# A minibinder against a bacterial DUF7508 domain-containing protein

The starting design was a 94-residue minibinder that laid helix 2 across the loops of its target, a bacterial DUF7508 domain-containing protein. Helix 2 touched target H19, M20, G40, R41 and V67 through T69, helix 3 reached target R41, L72 and R76, and helix 1 passed near target R43. All structures and binding outcomes here were computed, not measured.

Target sequence: MIDGRGWSDAADAAALPGHMGVYELADAAGRVLYIGCAGGRSRFGLRGEVCDALGRIDGASRFRVEVTTAYLTRHRELLMRHQAAHGGLPAANGPVPGLGRLSPG

Starting binder: DKIYEAKISLIFKDGEVINLDKKSKKKSEIDRLKEIIKEFKKSKKDSFSSYYNLNQLAALALPEKSDEELQKLTDKIFKLHKKKGLKIILKNLN

Predicted structure:
């Protein structure tokens, strides 16, 4: 299970297995920046998805993964958990309904 | 004008057949199908690897389907594979 587990440094991402599952990226302080998944569309599984996202997302320096065939359900659960805890999705997942706290809504 | 084609038949012992056709301008996609099938044949019937290989095959063959649709198809194929065994035949048409 991904929740409550320690973070791995971005430098270790190339050693990830090419499996399906879910992942989270965080900054050095452990703030989650992105929640993603790797399924059959992913050419290199979690390794490819995590390495790509680490290179794309500013401030991302840590990751953690969960290998699972139930990756769609788990991905949705992780997003919903983040939404419930923080009032929105992680910043790199994009805007969410109700997250614009600088606007009337 | 090169179009690479493969016909993939998923054949179950109860006579059910699922056919997947792939046409691509990229030979690499057909080569990738062959590699996925090779890895599937090496995997144990009730394993994470066999499930992942089937999901990869479905995703590459049916790129227009949603991830949810692909997972439902993969679940069906995987359950039948565990119970009855599955043979995959690929015919390269080029």

## Helices 2 and 3 at target G40, M20 and T69

N55M on the target: a probable impairment, by prediction. Binder N55 had touched target M20 and G40 and hydrogen-bonded to the G40 backbone. Methionine reached target Y71 but lost M20 and the bond, suggesting that a short polar side chain fitted better.

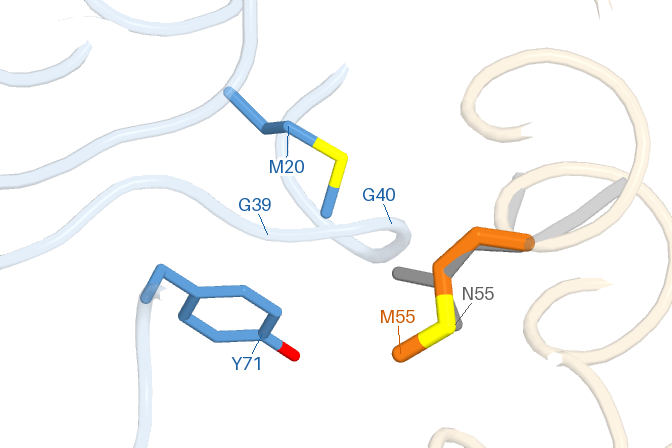
N55M near target M20, G40 and Y71, with the old side chain gray, the new one orange and target residues blue. Here and below, any dashes link polar atoms that lie close in one sampled model; a bond that most other predictions lack is treated as absent in the text.

Introducing Q71Y gave a predicted decline in binding. Both side chains lay against target L72, but only glutamine hydrogen-bonded to the target's T69 backbone, which may explain the difference.

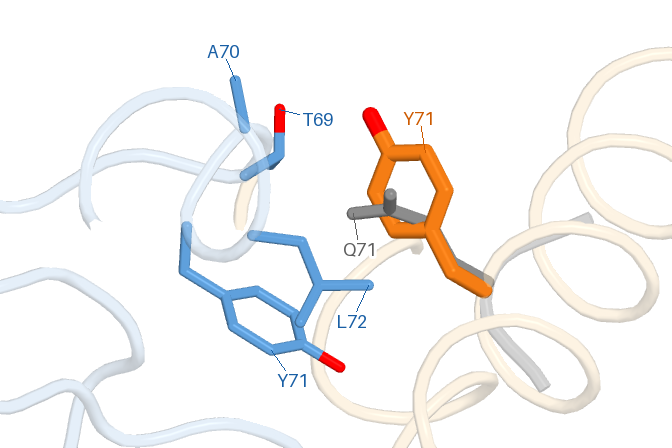
Binder mutation Q71Y beside target T69 and L72.

After Q56V, the binder was predicted to hold on more loosely than the running best. Valine still touched target G40, while binder Y52 switched its backbone hydrogen bond from target G45 to G18. A branched, nonpolar residue may have sat poorly against this loop.

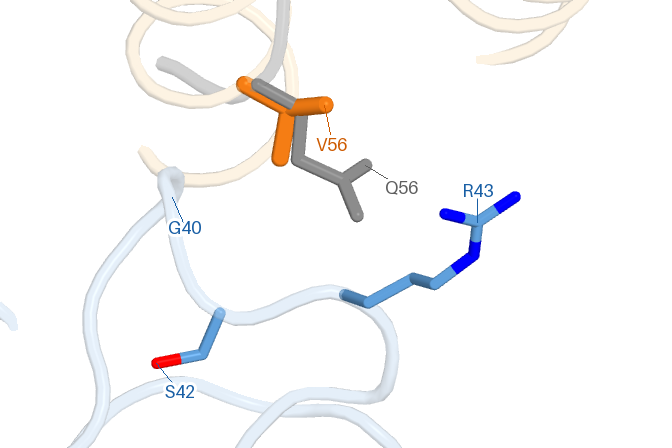
Q56V with target G40, S42 and R43.

Computationally, the Y52N candidate bound far less favorably than the running best. Tyrosine had covered target H19 and M20 and hydrogen-bonded to the G45 backbone. Asparagine, probably too short for either job, yielded no reliable pose.

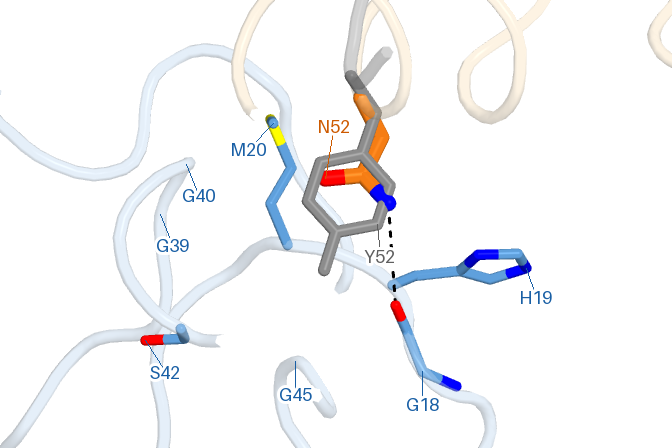
Y52N among target H19, M20 and G45.

## Helix 1 at target R43

R32W was a probable improvement in the models. Binder R32 had placed a positive charge near target R43, whereas tryptophan rested against it, replacing likely repulsion with packing. This candidate became the running best.

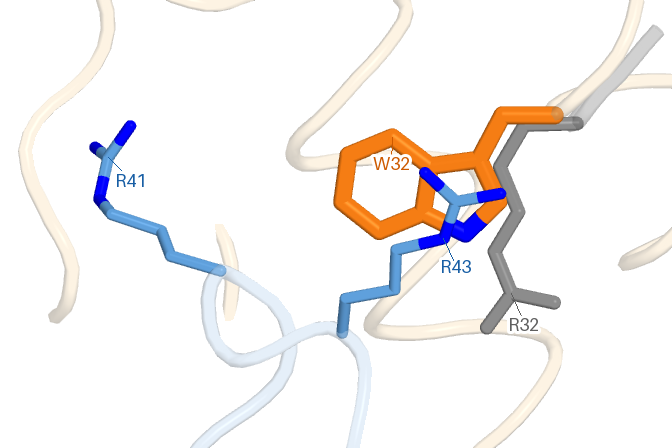
R32W beside target R41 and R43.

Introducing W32A produced no real shift in predicted binding. Alanine hardly reached target R43, and binder Y52 lost contact with target G18. The earlier gain therefore probably came mostly from removing the charge. W32 stayed.

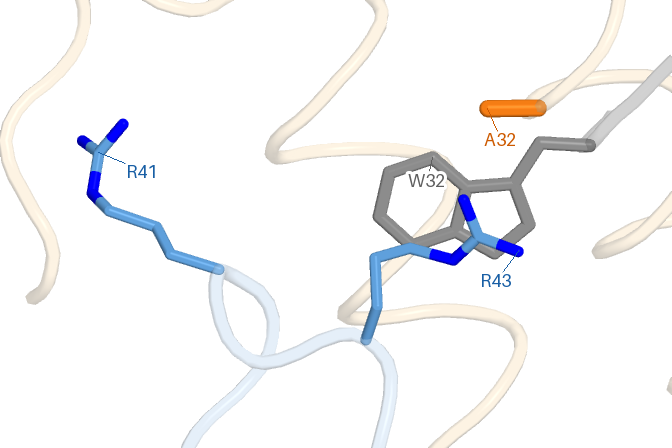
W32A beside target R41 and R43.

## Around target R41 and M20

With D67E, the modelled grip was looser than that of the running best. Like aspartate, glutamate formed a salt bridge with target R41 and touched L72. It also packed against R41 and hydrogen-bonded to target Y71, so the contacts did not explain the decline.

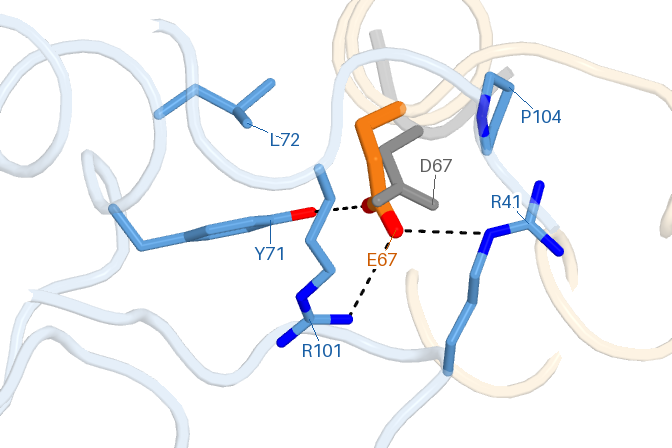
D67E with target R41, Y71 and L72.

The Y51H candidate was computed to bind much less favorably than the running best. Binder Y51 had spanned target M20 and T69, and histidine left no dependable pose. The smaller, more polar ring presumably covered that patch poorly.

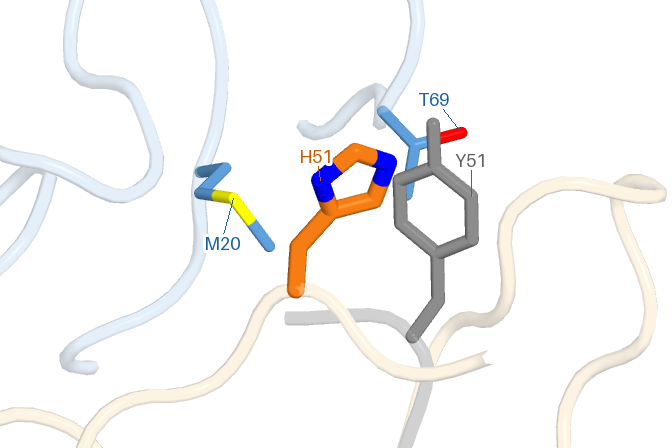
Y51H facing target M20 and T69.

K65Q was a probable wash, by prediction, and was not kept. This binder loop residue hydrogen-bonded to target R41 through its own backbone, which glutamine did equally well.

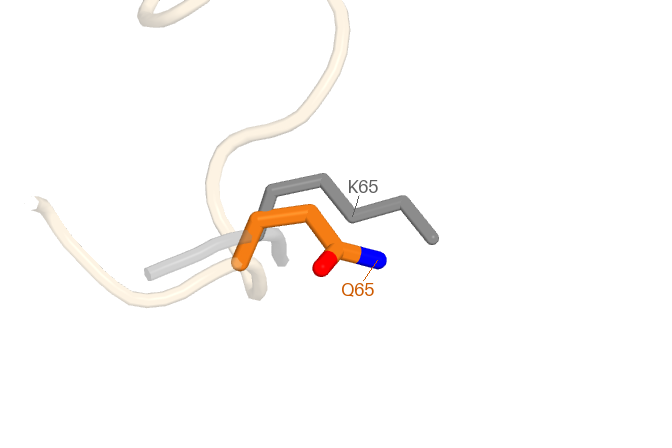
K65Q, with no target residue close enough to be drawn.

Introducing N55H lowered predicted binding. Histidine kept asparagine's contacts, including the bond to the target's G40 backbone, and added target G39 and Y71, while binder W32 reached target S42. Since methionine had also done worse, size may have mattered here beyond the hydrogen bond.

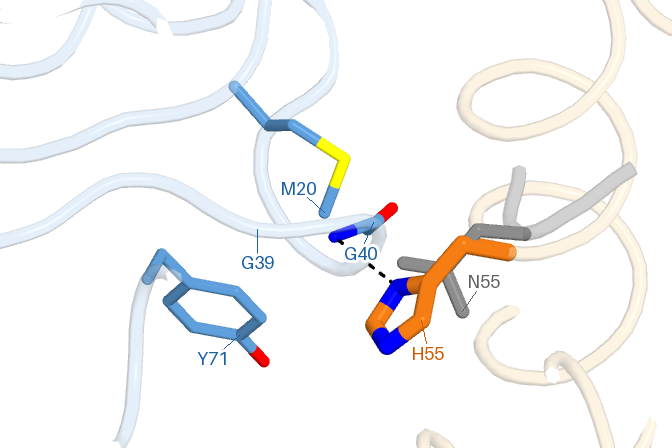
N55H with target M20, G39, G40 and Y71.

After L60F, the binder was expected to hold on more tightly than the running best. Leucine had made no consistent target contact, but phenylalanine lay against target R41 and R43, plausibly because aromatic faces pair well with arginine. Binder E68 also regained its salt bridge to target R76. R32W/L60F became the running best.

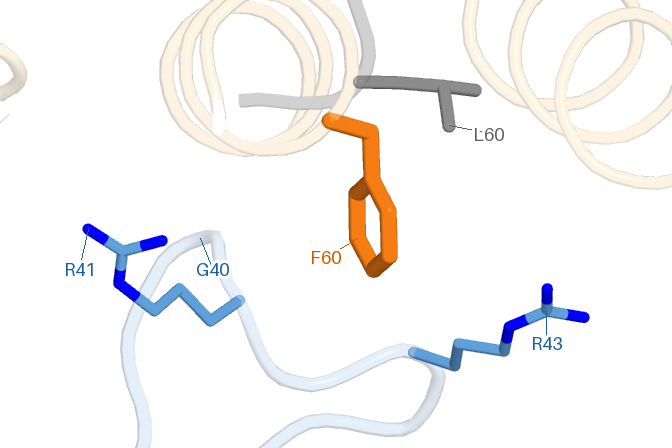
L60F near target G40, R41 and R43.

Computationally, Y52F compared very unfavorably with the running best. The ring still covered target G18, H19 and M20, but without the hydroxyl, the bonds to the target's S42 and G45 backbone vanished. Elsewhere, binder Y51 lost target M20 and binder N55 traded its G40 bond for target Y71. New packing by binder F78 did not compensate, suggesting that the hydroxyl helped seat the whole helix.

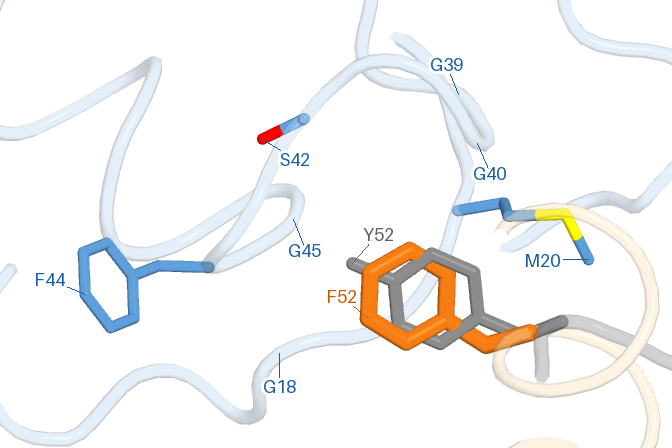
Y52F among target G18, M20, S42 and G45.

## Helix 3 along target L72

D67G came out as a probable large impairment in the models. Glycine gave up the salt bridge to target R41, scarcely met L72 and may have loosened helix 3. Taken with D67E, this suggested that both charge and length mattered.

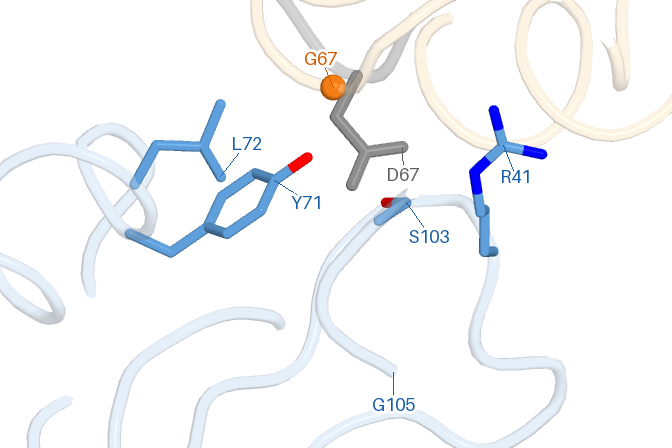
D67G near target R41 and L72.

Introducing E68K brought a decline in computed binding. Glutamate had leaned on target L72 and paired with R76. Lysine only grazed L72, and its positive charge was probably unwelcome near that arginine.

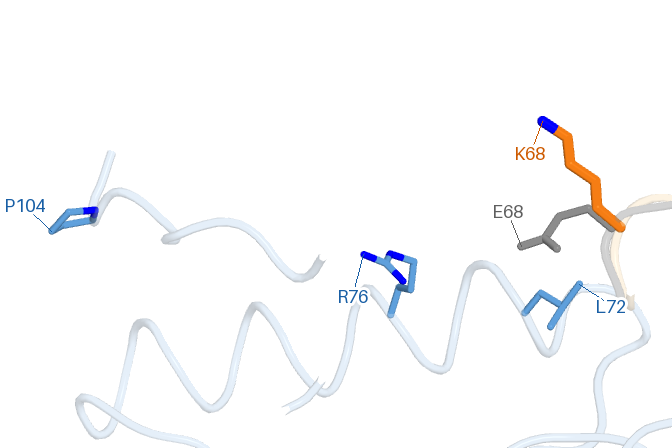
E68K with target L72 and R76.

## The face of helix 2

After Q56Y, the predicted hold was far looser than that of the running best, with no trustworthy pose. In the running best, glutamine touched target G40 and hydrogen-bonded to the S42 and R43 backbone. Tyrosine was probably too bulky and, like valine, lacked the amide for those bonds.

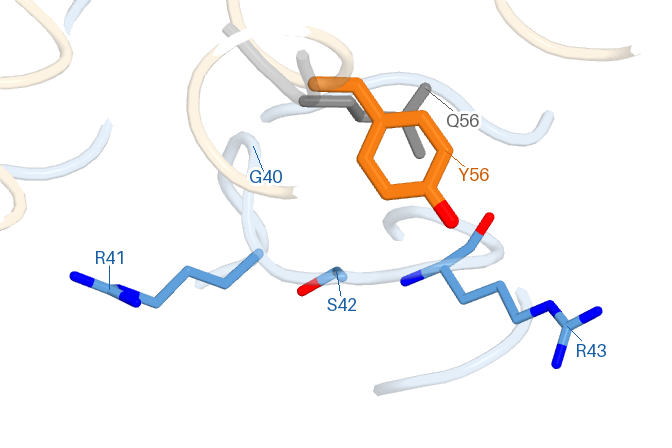
Q56Y beside target G40, S42 and R43.

The A59W candidate was modelled as binding far less favorably than the running best, and it found no convincing pose. Alanine had nestled against target G40 and R41, where there was probably no room for tryptophan.

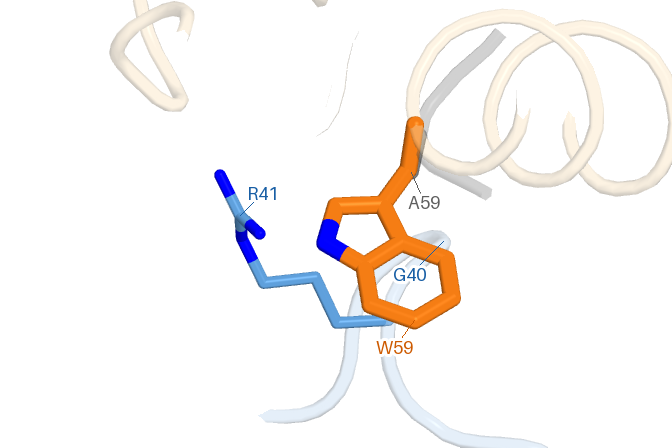
A59W against target G40 and R41.

F48H on the target: a probable improvement, by prediction. Histidine kept phenylalanine's contacts with target H19, M20, T68 and T69, lost V67, and added a hydrogen bond to the M20 backbone. That bond may have driven the gain, which came even though binder E68 lost target L72 and R76 and binder Q71 lost its bond to target T69. H48 was carried forward.

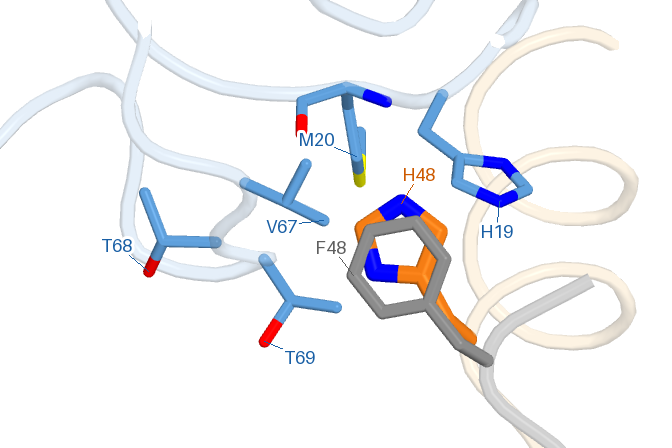
F48H with target H19, M20, V67, T68 and T69.

Introducing Y51Q caused a steep decline in predicted binding. Glutamine kept target T69 but lost M20, and new contacts from binder Y52 and D67 did not make up for it. As with histidine, the likely problem was losing tyrosine's broad ring.

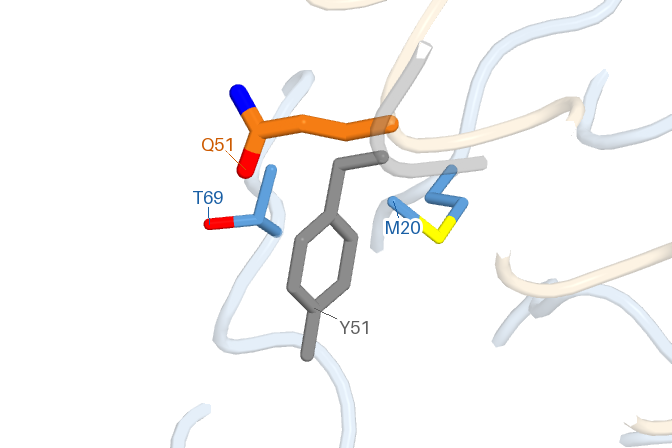
Y51Q facing target M20 and T69.

## What this target wants from a binder

The best design overall was R32W/F48H/L60F, with a confidently modelled interface and far better predicted binding than the start.

Final binder: DKIYEAKISLIFKDGEVINLDKKSKKKSEIDWLKEIIKEFKKSKKDSHSSYYNLNQLAAFALPEKSDEELQKLTDKIFKLHKKKGLKIILKNLN

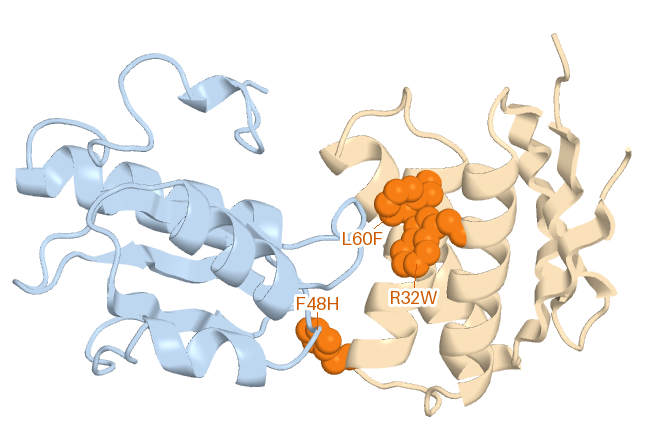
The final complex, with the target pale blue, the binder pale orange and side chains that differ from the start as orange spheres.

The predictions favored an interface carried by helix 2, with rings around target M20 and polar groups meeting the target's loop backbone. On the binder, that meant histidine at 48, tyrosine at 51 to cover M20 and T69, and tyrosine at 52 for both its ring and its hydroxyl. Along target G40 through R43, they favored the amides of N55 and Q56 and a small residue at 59.

Near the target's arginines, the models preferred an uncharged residue at binder position 32, phenylalanine at 60 and aspartate at 67. Glutamate beat lysine at 68 and glutamine beat tyrosine at 71, although the final design lacked their side-chain bonds to the target. Position 65 worked through its backbone and tolerated glutamine.

The predictions argued against positive charge near target R43 or R76, extra bulk at binder positions 55, 56 and 59, and trimming either Y51 or Y52. Additional contacts alone did not guarantee better predicted binding, as D67E and N55H showed.